Student: How does a nanobody grip a site where hydrophobic side chains and an exposed strand backbone lie among charged groups? The target is bacterial guanylate kinase.

Target sequence: MSDTGRLIVFAAPAGAGKTTVIRAVRVRNPEWKFSCSATTRPPRPGEVHGQDYFFLTRPEFMQRVDAGAFLEYEEVHGNMYGTLKAIVDEALRNKNTMVLDLDVKGASNIKRHYPDALTIFIKPPSMEVLKQRLSKRGTDSPEVIHKRLERVEMEMAYMDKFDCIIVNNEIEQAVADVLRCVESKWPLA

Starting nanobody: QVQLVESGGGLVQAGDSLRLSCAASGRTLSDLAAGWFRQALGKEREFVAVIIFFNGKTYYTDSVKGRFTISRDNAKNTVYLQMNSLKPEDTAVYYCARTTVVIRRLLLAGKGYDYWGQGTQVTVSS

In silico complex, binder last:
Amino acid sequence: MSDTGRLIVFAAPAGAGKTTVIRAVRVRNPEWKFSCSATTRPPRPGEVHGQDYFFLTRPEFMQRVDAGAFLEYEEVHGNMYGTLKAIVDEALRNKNTMVLDLDVKGASNIKRHYPDALTIFIKPPSMEVLKQRLSKRGTDSPEVIHKRLERVEMEMAYMDKFDCIIVNNEIEQAVADVLRCVESKWPLA
Amino acid sequence: QVQLVESGGGLVQAGDSLRLSCAASGRTLSDLAAGWFRQALGKEREFVAVIIFFNGKTYYTDSVKGRFTISRDNAKNTVYLQMNSLKPEDTAVYYCARTTVVIRRLLLAGKGYDYWGQGTQVTVSS
Repeated sequence: MSDTGRLIVFAAPAGAGKTTVIRAVRVRNPEWKFSCSATTRPPRPGEVHGQDYFFLTRPEFMQRVDAGAFLEYEEVHGNMYGTLKAIVDEALRNKNTMVLDLDVKGASNIKRHYPDALTIFIKPPSMEVLKQRLSKRGTDSPEVIHKRLERVEMEMAYMDKFDCIIVNNEIEQAVADVLRCVESKWPLA
Repeated sequence: QVQLVESGGGLVQAGDSLRLSCAASGRTLSDLAAGWFRQALGKEREFVAVIIFFNGKTYYTDSVKGRFTISRDNAKNTVYLQMNSLKPEDTAVYYCARTTVVIRRLLLAGKGYDYWGQGTQVTVSS
């Protein structure tokens, strides 16, 4: 049996439903901890500071960068995202299972620092479905949508680097597939 | 539920060709990968060929490279194994498998697949 904690790192292109899958997995596994990332992005309707993200100003974020407080950080679509090192290290010391919600570059950084981490890529059913989901927000200009699709192409190219790839078509199946990935890496005795 | 039905096996002579088919039924979700695996009498099941659906990448065991081709017909929900220049050592029961999950370290080992067919016998006489 492992004497250390477990890291489960999710990445997905925008519009693939990563947040929905993570929430459903956490309902099934309430003892799993969630790494609440820091971001300079403004909160969306329904997001709660300290639960979904730590919402910071850019100067506040950069102060923490200068202090070495982040395990990883990057800029995505003009906003900073980062994982606080102390939260991850504490979870590992306590032998907890911790879920990280990152983009593909952040996931690669975590895997490099923690080779035993399980990285899971959530693929949309098709590019057509993804385009429909991105277009249905209704507030974005065609140029914003185009930039998001370019990012999606880059993110999809990372798929081959992940330990596990699942499709989010139906939420119950997606959750079951996540749990299969977890069990394949950490079998129950 | 999803069922996989293999067909196209049989008795042939060395040098002949066969085309195996694996039709999937009852599925509305997109599978991510499919594979062909074989088991000769008294031996462990071994990897033959795998296709990854989202990028079209194919993998072959060394002994079949250049002779076997895995392919997919998405409209018919069917995966094929074209077997050319058959040899007596290709004699085995051939199984198809599909998965909605790619577990990278297990994919070519034939582990982590959701569904398996019942197998089809291929016998190659010398």

Tutor: It has to cover the nonpolar surface while giving nearby polar groups partners. At the start, binder CDR3 residues Val102 and Arg104 pair backbone to backbone with target Ile165 and Asp163, while binder Leu32 and Phe54 rest against target Lys123 and Ile165. Numbering runs sequentially along each chain, without an antibody scheme. None of these binders has been made or assayed, so all structures and binding effects are predictions. Each step is compared with the parent sequence, the best design so far.

Student: What does Y113R do in CDR3?

Tutor: It is expected to hurt. Tyrosine and arginine both only graze target Arg180, so the swap may bring like charges together for no return. Binder Arg104 also loses its packing against target Asp160 and its hydrogen bond to the Phe162 backbone.

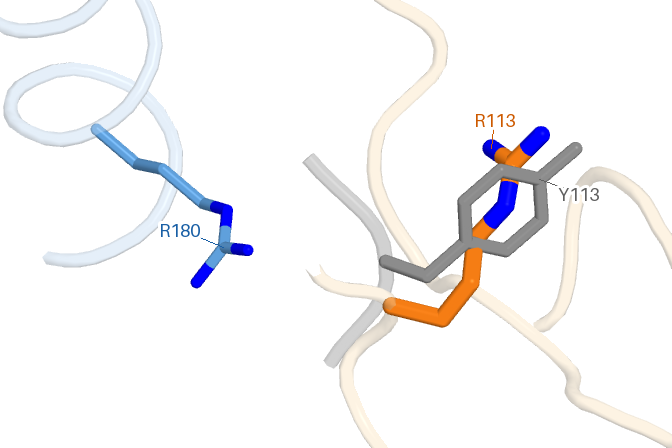
Y113R is shown near target Arg180, with the old side chain gray, the new one orange and the target blue. Only one of the repeated predictions is pictured each time, with dashes for its possible hydrogen bonds; the description keeps to bonds found in a majority of the models.

Student: And G112A, next door?

Tutor: This swap is predicted to be helpful, and it enters the parent sequence. The glycine's backbone hydrogen bond to target Arg180 gives way to a glancing contact, while binder Ile103 gains packing against target Cys164. Alanine may steady the loop by restricting its backbone, though that is an inference.

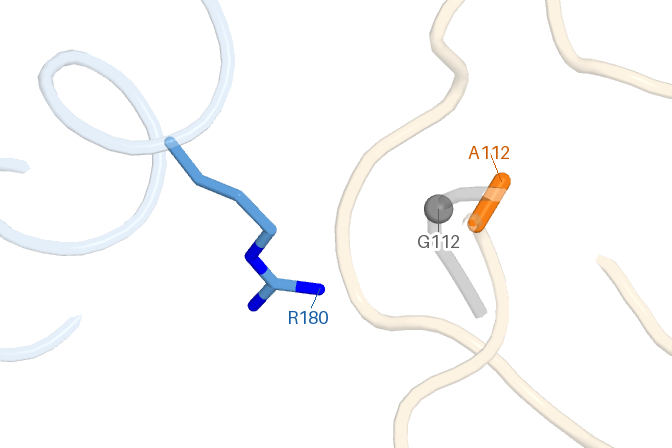
G112A is shown with target Arg180.

Student: What about L29D in CDR1?

Tutor: It is predicted to be harmless but no better, so the parent sequence stays. Leucine's packing against target Pro125 is traded for a hydrogen bond to Asn169. Binder Ser30 and Thr100 also gain hydrogen bonds, to target Asn169 and Gln173. The gains may only offset the lost nonpolar contact.

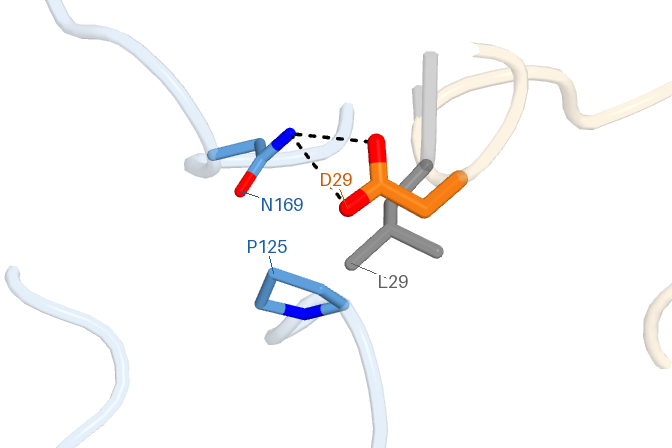
L29D is shown with target Pro125 and Asn169.

Student: How does R104V fare in CDR3?

Tutor: It is expected to hurt badly. Arginine lies against target Asp160 and Asp163 and hydrogen bonds to the backbone of both. Valine keeps no stable contact, not even the main-chain pairing, which suggests that the side chain helps hold this stretch in place.

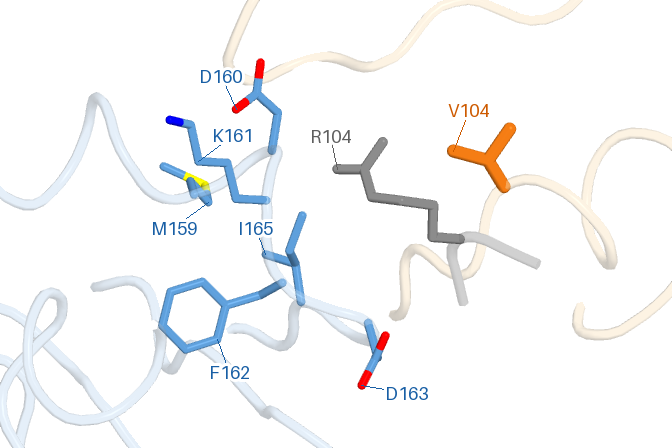
R104V is shown with target Asp160, Phe162, Asp163 and their neighbors.

Student: Back in CDR1, what comes of L32M?

Tutor: Predicted binding is about unchanged, and leucine stays. Methionine still covers target Lys123, Ile165 and Val167, though it misses Ile166. A flexible hydrophobic chain of similar size seems able to do much the same job.

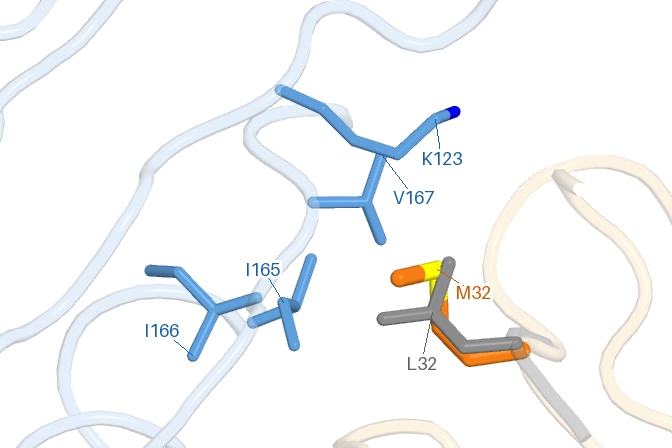
L32M is shown with target Lys123, Ile165, Ile166 and Val167.

Student: Suppose CDR3 takes V101I/I103R/R105P together.

Tutor: That step is predicted to be very harmful. Binder Ile101 keeps valine's contacts and adds target Cys181. Binder Arg103, however, leaves target Cys164 and engages Ser184 and Lys185, while proline at 105 loses arginine's hydrogen bond to the target Ser184 backbone. Either a charge at a nonpolar spot or proline's constrained backbone could be responsible.

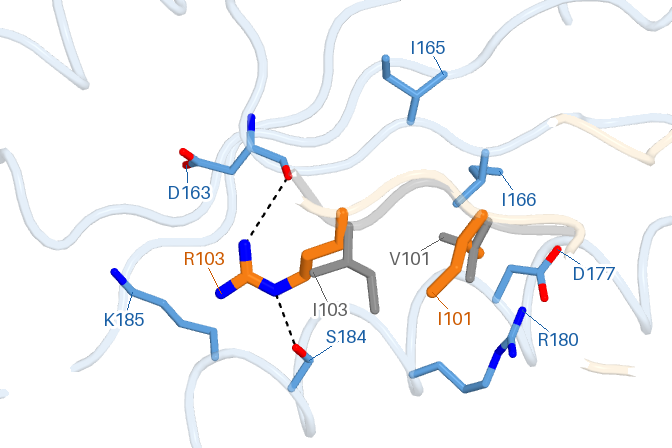
V101I and I103R are shown with target residues including Ile166, Asp177, Arg180, Ser184 and Lys185.

Student: What about L106P alone?

Tutor: It is expected to hurt severely. The leucine only brushes target Ser184, so proline's lack of contact explains little. But binder Ile103 loses target Cys164, binder Arg105 loses its bond to target Ser184, and binder Phe54 leaves target Lys123. Proline probably distorts CDR3, outweighing a new salt bridge from binder Arg104 to target Asp163.

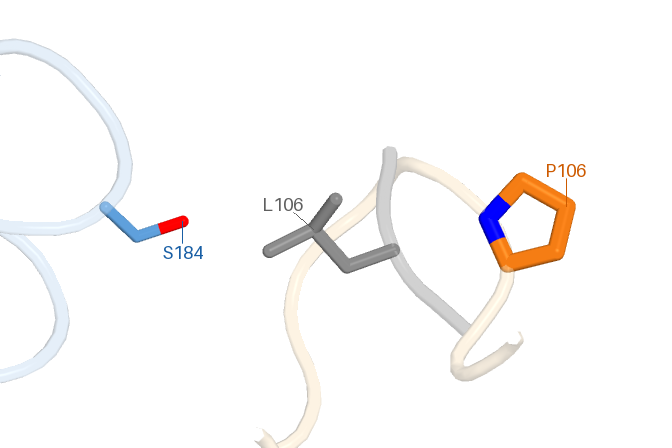
L106P is shown with target Ser184.

Student: How does L29D/V102I/R104N compare?

Tutor: The set is predicted to be harmless, with no gain to carry forward. Binder Asp29 again bonds to target Asn169, and Ile102 keeps valine's backbone pairing and packing with target Ile165. Binder Asn104 gives up target Asp160 but bonds to the Phe162 backbone and preserves the pairing with Asp163. Since valine lost that pairing, backbone engagement may matter more here than positive charge.

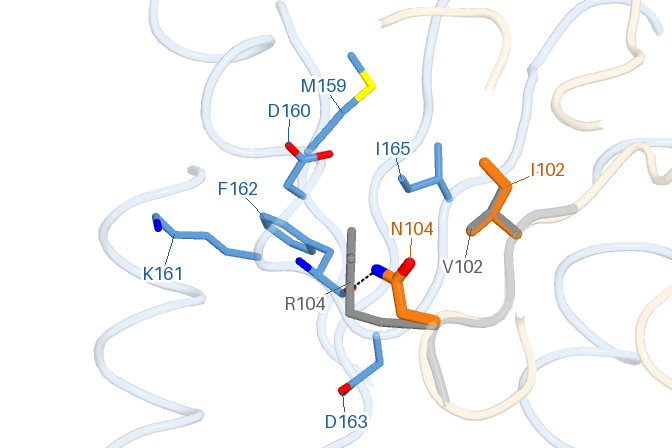
R104N and V102I are shown with target residues including Asp160, Phe162, Asp163 and Ile165.

Student: And F54W/T100S/I103L, spanning CDR2 and CDR3?

Tutor: Together they are expected to hurt. Binder Trp54 keeps target Met159 and Ile165 but exchanges Lys123 packing for a hydrogen bond to Asp160. Binder Ser100 bonds to target Asp177 as threonine does, and Leu103 adds target Cys181. Meanwhile binder Arg105 loses its bond to target Ser184. The new shapes may fit less well, but no swap can be singled out.

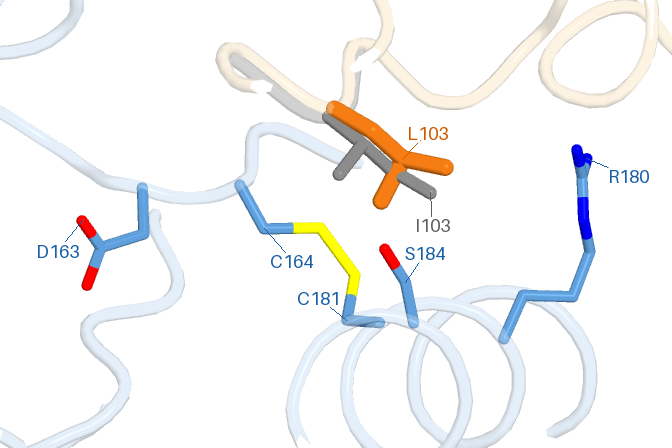
I103L is shown with target Asp163, Cys164, Arg180, Cys181 and Ser184.

Student: What happens with L29D/A109S/D114N?

Tutor: This step is expected to help, and all three swaps join the parent sequence. Binder Asp29 and Ser30 bond to target Asn169, and binder Thr100 reaches target Gln173. In CDR3, Asn114 replaces a salt bridge to target Arg180 with a hydrogen bond, while position 109 makes no lasting contact before or after. L29D alone is neutral, so the gain seems to need at least one companion, though the contacts don't reveal which.

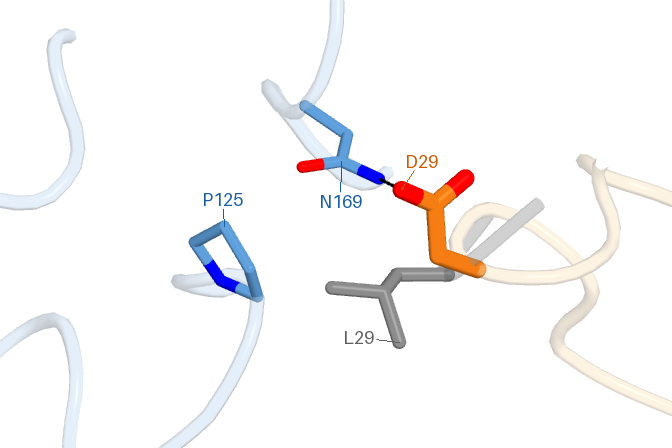
L29D is shown beside target Pro125 and Asn169.

Student: From that parent sequence, what does T100N do?

Tutor: The swap is predicted to be harmful. Threonine hydrogen bonds to both Gln173 and Asp177 on the target helix, whereas asparagine keeps only Asp177. Threonine's compact, branched shape probably places its hydroxyl well between them.

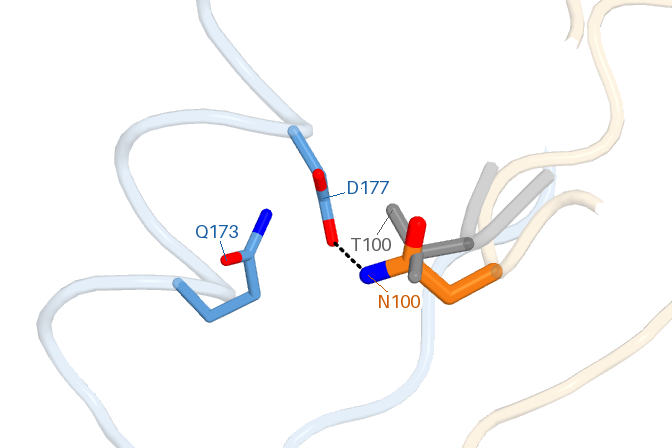
T100N is shown with target Gln173 and Asp177.

Student: And L32G?

Tutor: It is expected to hurt a great deal. Leucine spans target Lys123, Ile165, Ile166 and Val167, and glycine holds none of them. Binder Asp31 picks up a salt bridge to target Lys123 and contact with Val167, apparently a poor substitute for that hydrophobic cover.

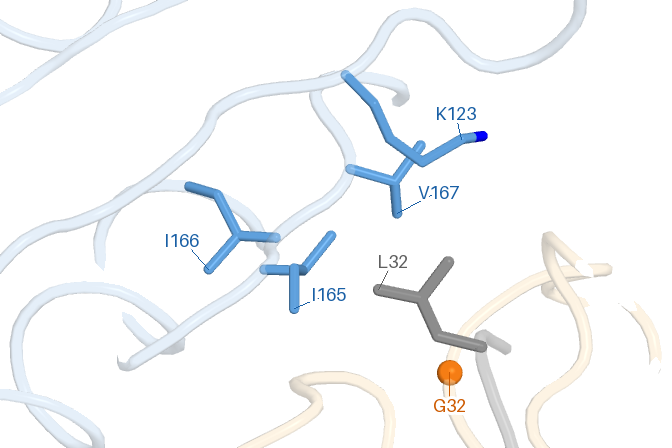
L32G is shown with target Lys123, Ile165, Ile166 and Val167.

Student: What about N55H in CDR2?

Tutor: The prediction is a harmless change with no advantage, so asparagine stays. Both side chains hydrogen bond to target Asp160, which suggests that either donor will serve.

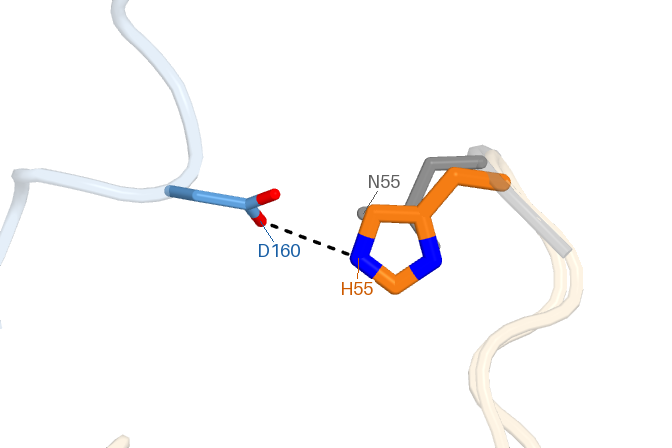
N55H is shown with target Asp160.

Student: How does S30N/T99Y/Y115H turn out?

Tutor: It is predicted to be strongly harmful. Binder Asn30 keeps serine's bond to target Asn169, and CDR3 positions 99 and 115 lose only faint contacts with target Arg180 and Gln173. Elsewhere, binder Phe54 and Thr100 let go of target Lys123 and Gln173. The direct contacts hardly explain so large an effect, so the loops may have shifted.

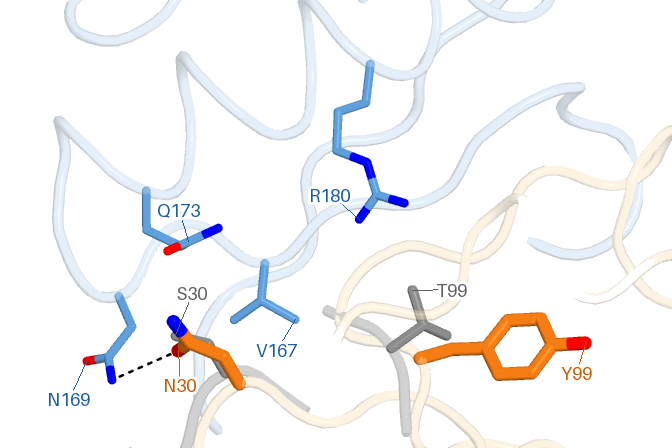
S30N and T99Y are shown with target Val167, Asn169, Gln173 and Arg180.

Student: What do you make of F54H/I103W/Y113W?

Tutor: This combination is expected to hurt greatly. Binder His54 keeps target Met159 and bonds to Asp160, but loses Lys123 and Ile165. Binder Trp103 leaves target Cys181 and spreads to Leu118 and Lys185, while Trp113 loses a faint touch on target Arg180. The salt bridge from binder Lys57 to target Asp160 also goes. Lost nonpolar cover and added bulk are both plausible causes.

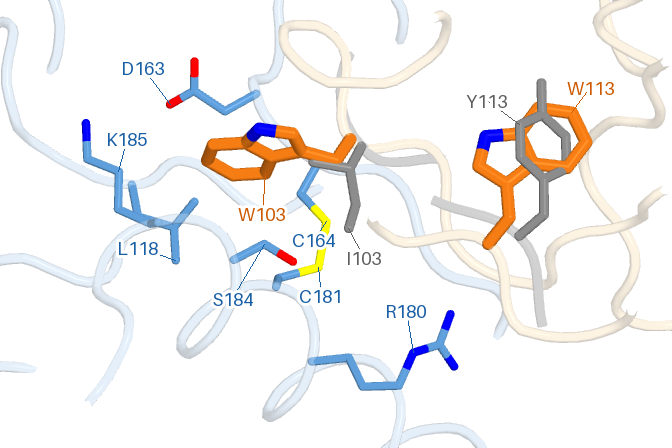
I103W and Y113W are shown with target residues including Leu118, Cys164, Arg180, Cys181 and Lys185.

Student: And L32F/T100Q/N114D?

Tutor: A very harmful step is predicted. Binder Phe32 touches the same target residues as leucine, and Asp114 restores the salt bridge to target Arg180. Yet binder Gln100 loses both of threonine's hydrogen bonds, and binder Ser30 and Phe54 lose target Asn169 and Lys123. The loss at 100 echoes T100N, but the other swaps may contribute.

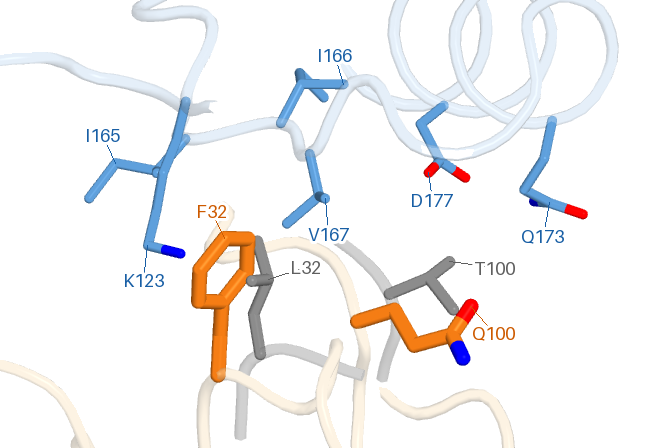
L32F and T100Q are shown with target Lys123, Ile165, Ile166, Val167, Gln173 and Asp177.

Student: Which design is best overall?

Tutor: The one carrying L29D/A109S/G112A/D114N. It is predicted to bind better than the start, with a confidently modelled interface.

Final sequence: QVQLVESGGGLVQAGDSLRLSCAASGRTDSDLAAGWFRQALGKEREFVAVIIFFNGKTYYTDSVKGRFTISRDNAKNTVYLQMNSLKPEDTAVYYCARTTVVIRRLLLSGKAYNYWGQGTQVTVSS

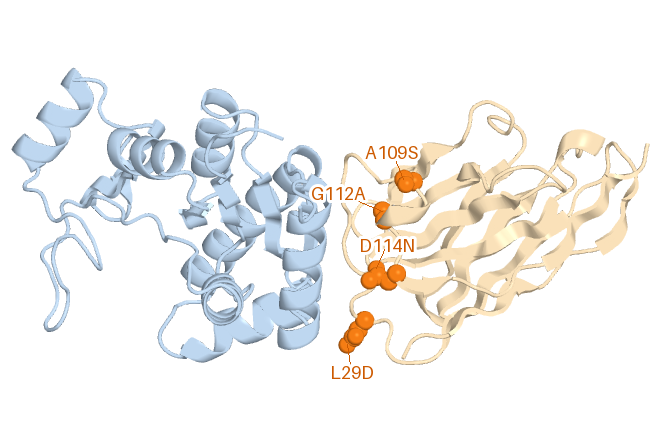
The final complex is shown with the target pale blue, the binder pale orange and the side chains changed by L29D/A109S/G112A/D114N as orange spheres.

Student: So what does this target want from a binder?

Tutor: The predictions favor a hydrophobic center with a polar rim. On the binder, that means leucine or methionine at 32 and phenylalanine at 54 over the target strand around Ile165, with compact aliphatic residues at 101 to 103. Binder positions 102 and 104 pair with the target backbone, with arginine at 104 or, in one combination, asparagine.

At the rim they favor binder Thr100 between target Gln173 and Asp177, a hydrogen-bond donor at 55 for target Asp160, and alanine over glycine at 112. Binder Asp29, facing target Asn169, is favored in company with Ser109 and Asn114. They disfavor glycine at 32, asparagine at 100, valine at 104, proline at 106 and arginine at 113. Bulkier residues at 32, 54, 99 and 103 also look risky, though that evidence comes only from combined swaps.